# Mutating a nanobody against a bacterial isochorismatase

The target was a bacterial isochorismatase (enterobactin siderophore), possibly a single domain of it: MSEIPGTKEELRALIAEKLEIDPGEIADDDDLIEWGLNSVTTMGLAGRWRRAGLDVDAKTLVRNVTVNGWWALLAAA

The starting nanobody, numbered sequentially along its chain, was: QVQLQESGGGLVQAGGSLRLSCTASGRTRNIEATGWFRQAPGKDREFVAAISSSGGSTDNAGSVKGRFTISRDNAKNTVYLQMNSLKPEDTAVYYCAASRWPFMNDEDYYDYWGQGTQVTVSS

All structures and binding effects described here were predicted by computation, not measured.

## Round 1: D106H

Asp106, in the binder's CDR3 loop, formed a salt bridge with target Lys59. After D106H, the predicted interface was plausibly less stable, and no reliable pose emerged. Histidine lacks a negative charge, so it probably could not replace aspartate as the lysine's partner. The starting sequence remained the working design.

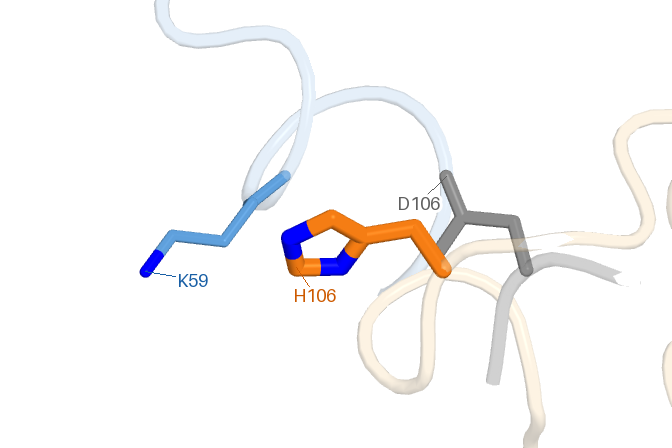
D106H near target Lys59, with the old side chain in gray, the new one in orange and target residues in blue. Here and below, any dashes link polar atoms that lie close in one sampled model; the text goes by what most predictions agree on, which may be fewer bonds.

## Round 2: Y109D

Binder Tyr109, also in CDR3, lay against Lys59 and Val62 on a target helix. The predicted verdict on Y109D was destabilizing, and the mutation was dropped. The complex could not be modelled with confidence. A short, charged aspartate would be a poor substitute for a ring covering valine and the hydrocarbon stem of lysine.

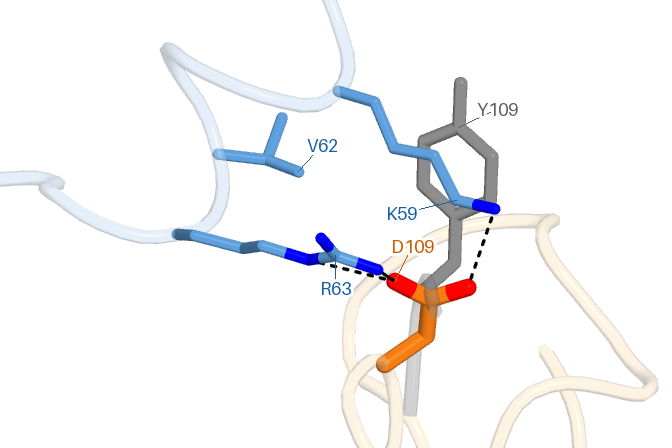
Y109D with target Lys59, Val62 and Arg63.

## Round 3: N30H/R100H/P102L/D108E

In the binder's CDR1, Asn30 touched target Ile33 and hydrogen-bonded to Glu34. In CDR3, Arg100 paired with target Asp31 and touched Ile33, Pro102 grazed Ser39, and Asp108 formed salt bridges with Lys59 and Arg63. The variant was predicted to bind more strongly and became the working design.

His30 rested against Ile33 and Glu34, while His100 kept the Ile33 contact without the salt bridge. Leu102 packed against Ser39 and made a backbone hydrogen bond to it, and Glu108 paired only with Arg63. Binder Glu32 and Trp101 both gained contact with target Asn38, Glu32 added a hydrogen bond to the Ser39 backbone, and Trp101 left Thr42. A closer fit around Asn38 and Ser39 may have outweighed the lost salt bridges, but no single mutation could be credited.

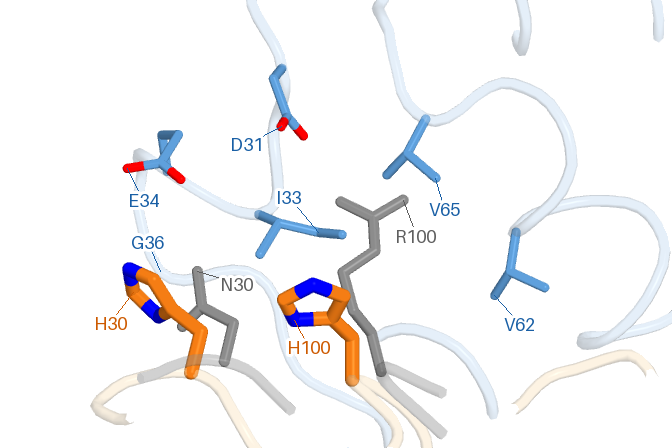
R100H and N30H with target Asp31, Ile33, Glu34, Gly36, Val62 and Val65.

## Round 4: F103Y

Phe103, in the binder's CDR3, sat against target Met43, Ala58, Lys59 and Val62. Compared with the working design, F103Y was predicted to bind more weakly and was not kept. Tyr103 held only the Met43 contact, although binder Trp101 regained Thr42. The added hydroxyl was probably too bulky or too polar for this largely hydrophobic site.

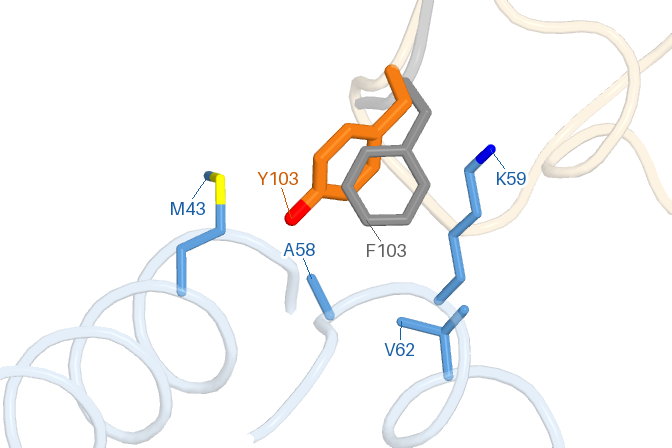
F103Y with target Met43, Ala58, Lys59 and Val62.

## Round 5: H100T

Binder His100 leaned on target Ile33. After H100T, the modelled interface was plausibly far less stable, and the histidine stayed. No dependable pose was found. Both arginine and histidine had reached Ile33, so the short, branched threonine may have lacked the reach or altered the shape of CDR3.

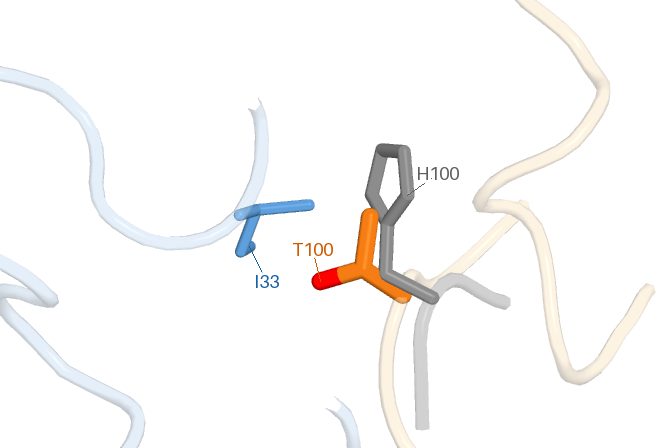
H100T beside target Ile33.

## Round 6: E108Q

Binder Glu108 formed a salt bridge with target Arg63. The prediction for E108Q was roughly neutral, so the working design was unchanged. Gln108 only brushed Arg63. Elsewhere, binder Arg29 lost a salt bridge with target Glu34, and Phe103 lost contact with Ala58. The charge pair at position 108 apparently contributed little, as is common when water competes for both partners.

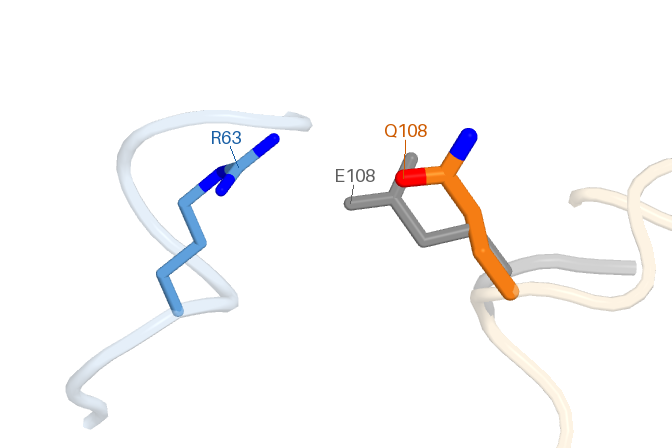
E108Q beside target Arg63.

## Round 7: E32F/L102W/F103L/Y109N

Binder Glu32, in CDR1, touched target Asn38 and hydrogen-bonded to Ser39, including its backbone. Leu102 also held Ser39, Phe103 occupied the site between Met43 and Val62, and Tyr109 covered Lys59 and Val62. The variant was predicted to bind far less strongly and was discarded. It had no reliable pose. Lost hydrogen bonds, crowding near Ser39 and the removal of the rings at 103 and 109 could each have contributed.

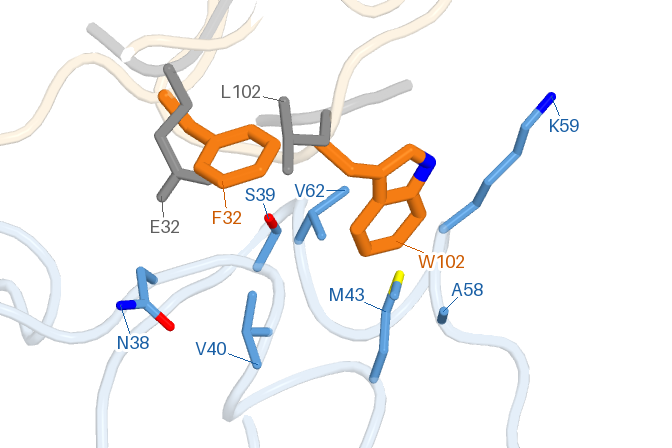
L102W and E32F with target Asn38, Ser39, Val40, Met43, Ala58, Lys59 and Val62.

## Round 8: Y109S

The ring of binder Tyr109 rested on target Lys59 and Val62. Set against the working design, Y109S was a weaker predicted binder and was not retained. Ser109 made no lasting contact with the target. Serine offers a hydroxyl without the ring, which suggested that the ring was the useful part of tyrosine.

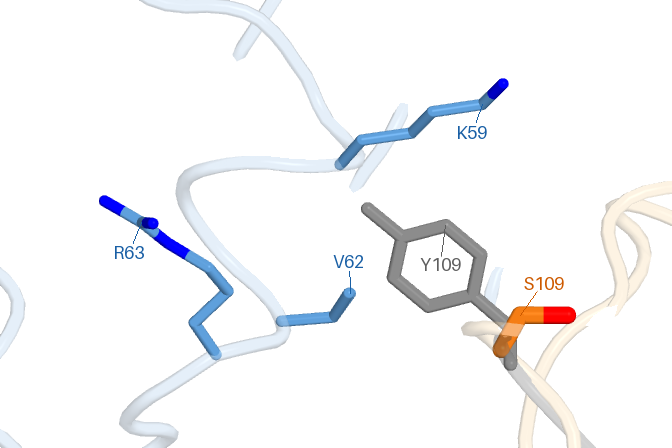
Y109S with target Lys59, Val62 and Arg63.

## Round 9: Y109D

Y109D was now tested alongside the round 3 mutations, again replacing the binder ring that lay on target Lys59 and Val62. The predicted interface was plausibly less stable, and tyrosine stayed. This time Asp109 formed salt bridges with Lys59 and Arg63, but binder Glu108 lost its own with Arg63. The neighboring acids may have competed, and the new charge pairs apparently did not repay the lost packing.

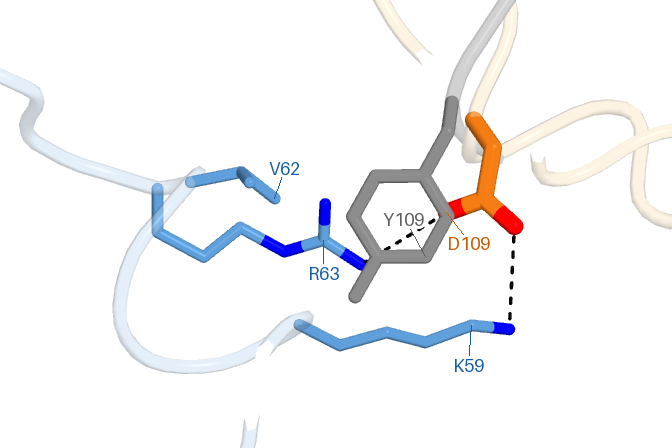
Y109D with target Lys59, Val62 and Arg63.

## Round 10: D111K

Asp111, near the end of the binder's CDR3, had no persistent contact with the target. D111K was computed to stabilize binding and entered the working design. Lys111 made no persistent contact either, and the salt bridge between binder Arg29 and target Glu34 disappeared, so the contacts did not explain the gain. Long-range attraction to the acidic target or a change in loop conformation was possible.

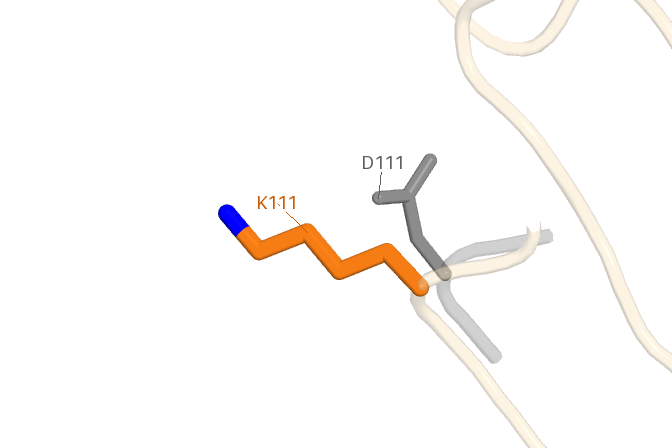
D111K, with no target residue close enough to be drawn.

## Round 11: W101H

Trp101, in the binder's CDR3, spanned target Ile33, the loop residues Leu37 and Asn38, and also Ser39, Val62 and Val65. The W101H variant was expected to bind far less strongly than the working design and was rejected. It could not be placed confidently on the target. The smaller, more polar histidine probably could not cover this broad, mostly hydrophobic surface.

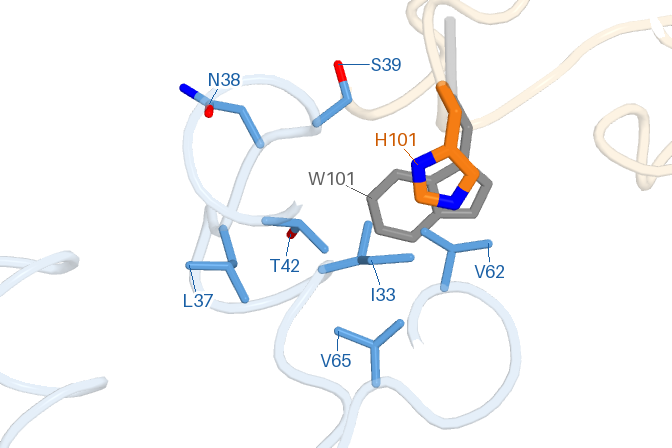
W101H with target Ile33, Leu37, Asn38, Ser39, Thr42, Val62 and Val65.

## Round 12: W101F

W101F put a hydrophobic single ring where binder Trp101 reached from target Ile33 and Leu37 across to Val62 and Val65. Relative to the working design, predicted binding was much weaker, and tryptophan was retained. Phe101 touched Ile33, Ser39, Val62 and Val65 but missed Leu37 and Asn38. Binder His30 lost a hydrogen bond to the Ile33 backbone, while Arg29 regained its salt bridge with Glu34. Hydrophobicity alone seemed insufficient without the full breadth of the indole.

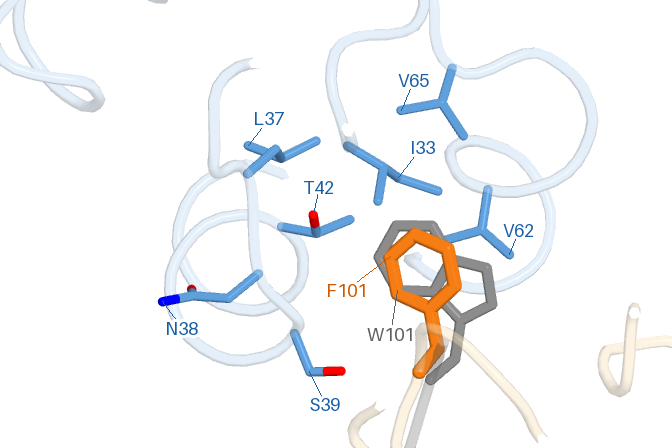
W101F with target Ile33, Leu37, Asn38, Ser39, Thr42, Val62 and Val65.

## Round 13: H30I/L102F/E108Y/Y109F

Binder His30 touched target Ile33 and hydrogen-bonded to its backbone. Leu102 held Ser39, Glu108 paired with Arg63, and Tyr109 covered Lys59 and Val62. With these mutations, the modelled interface was plausibly much less stable, and the set was dropped.

Ile30 lost steady contact, Phe102 touched Ser39 and Met43 without the backbone hydrogen bond, and Tyr108 scarcely reached Arg63. Phe109 preserved the tyrosine's contacts. Binder Trp101 gained Thr42, but Glu32 lost its packing against Asn38, and Phe103 lost Lys59 and Val62. The larger residue at 102 may have displaced its neighbor, although the individual effects could not be separated.

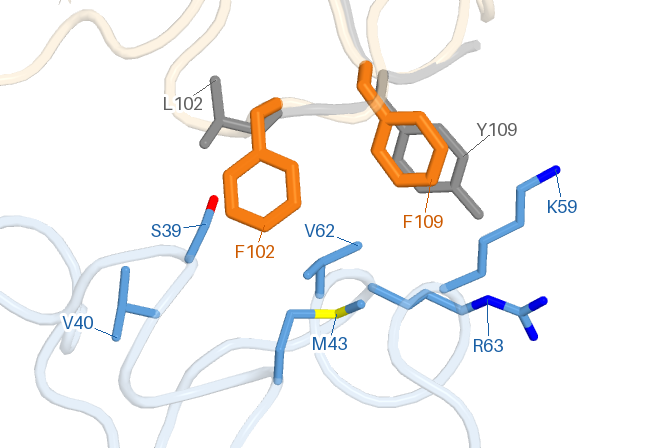
Y109F and L102F with target Ser39, Val40, Met43, Lys59, Val62 and Arg63.

## Round 14: F103A

Binder Phe103 filled the space bounded by target Met43, Ala58, Lys59 and Val62. F103A was predicted to be strongly destabilizing and was not adopted. No trustworthy pose remained, probably because a methyl group left that space empty. Together with F103Y, this pointed to a site that needed a sizeable but wholly nonpolar side chain.

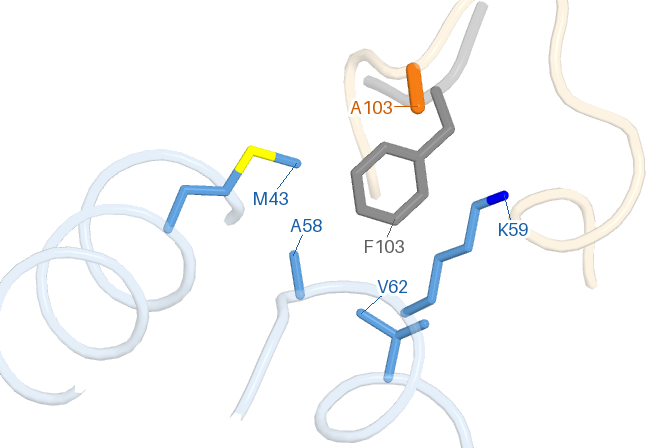
F103A with target Met43, Ala58, Lys59 and Val62.

## Round 15: Y109F

Y109F, on its own, removed only the hydroxyl from the binder ring lying on target Lys59 and Val62. The variant was predicted to bind more strongly and became the working design. Phe109 kept those contacts and also packed against Arg63. Without the hydroxyl, the ring may have settled better against the stems of the basic side chains. The loss in round 13 therefore probably came from the accompanying mutations.

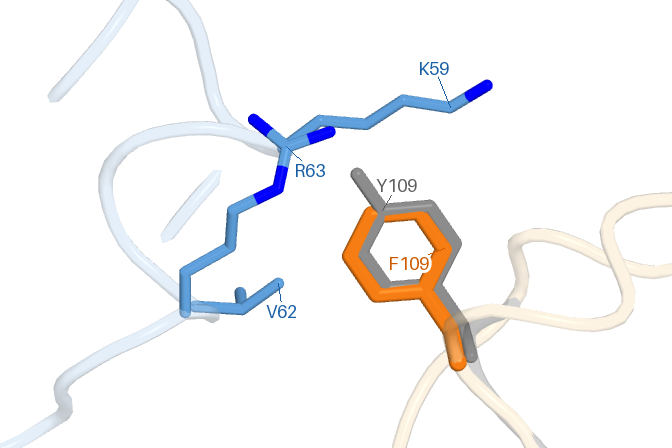
Y109F with target Lys59, Val62 and Arg63.

## Round 16: E32L/H100E/W101S/E108Y

Binder Glu32 touched target Asn38 and hydrogen-bonded to Ser39, His100 lay on Ile33, Trp101 covered the surface from Ile33 to Val65, and Glu108 paired with Arg63. Beside the working design, this variant was a far weaker predicted binder and was discarded. It yielded no credible pose. Given rounds 11 and 12, losing the tryptophan might have been enough, though the other mutations could have added to the damage.

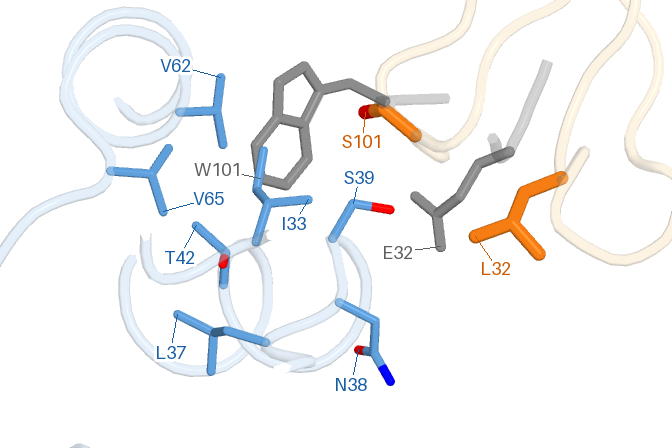
W101S and E32L with target Ile33, Leu37, Asn38, Ser39, Thr42, Val62 and Val65.

## Round 17: I31V

Ile31, in the binder's CDR1, made no sustained contact with the target. After I31V, the predicted interface was plausibly about as stable as before, and the working design stood. Val31 also stayed clear of the target, so removing a single carbon there probably disturbed little.

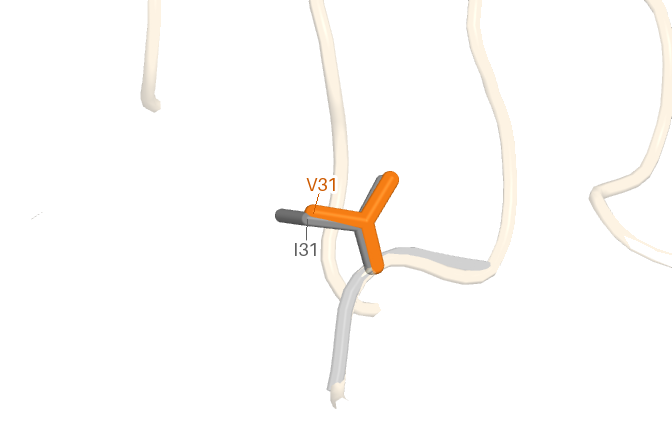
I31V, with no target residue near enough to be shown.

## The final design and what the target wants

The best design carried N30H/R100H/P102L/D108E/Y109F/D111K. It had a confidently modelled interface and was predicted to bind far better than the starting nanobody.

Its sequence was: QVQLQESGGGLVQAGGSLRLSCTASGRTRHIEATGWFRQAPGKDREFVAAISSSGGSTDNAGSVKGRFTISRDNAKNTVYLQMNSLKPEDTAVYYCAASHWLFMNDEEFYKYWGQGTQVTVSS

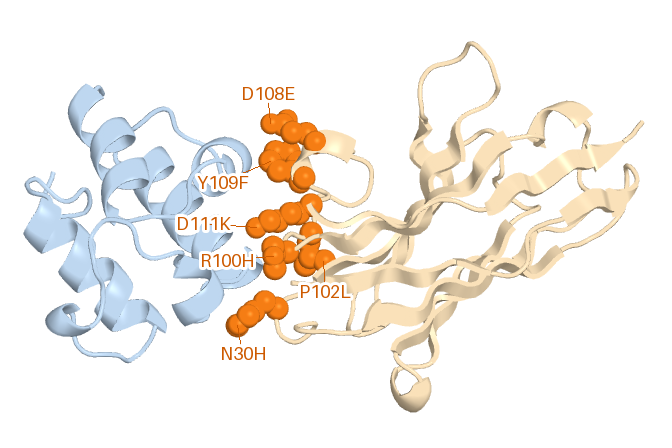
The final complex, with the target in pale blue, the binder in pale orange and side chains that differ from the start as orange spheres.

The predictions favored an aromatic core in CDR3. Binder position 101 needed tryptophan to span target Ile33, Leu37, Asn38, Ser39, Val62 and Val65. Phenylalanine did best at 103, between Met43, Ala58, Lys59 and Val62, and at 109, against Lys59, Val62 and Arg63.

Around this core, the models favored histidine over threonine at 100, beside target Ile33, and an acid at 106 to meet Lys59. Binder His30 also touched Ile33, while Glu32 and Leu102 held Ser39, but these positions were never changed alone. Position 108 tolerated loss of its charge, position 31 accepted valine, and lysine was preferred to aspartate at 111 without a direct contact.

The predictions argued against shrinking the core rings, having a hydroxyl on the ring at 103 or 109, and trading the packing at 109 for salt bridges, even beside the target's positive charges.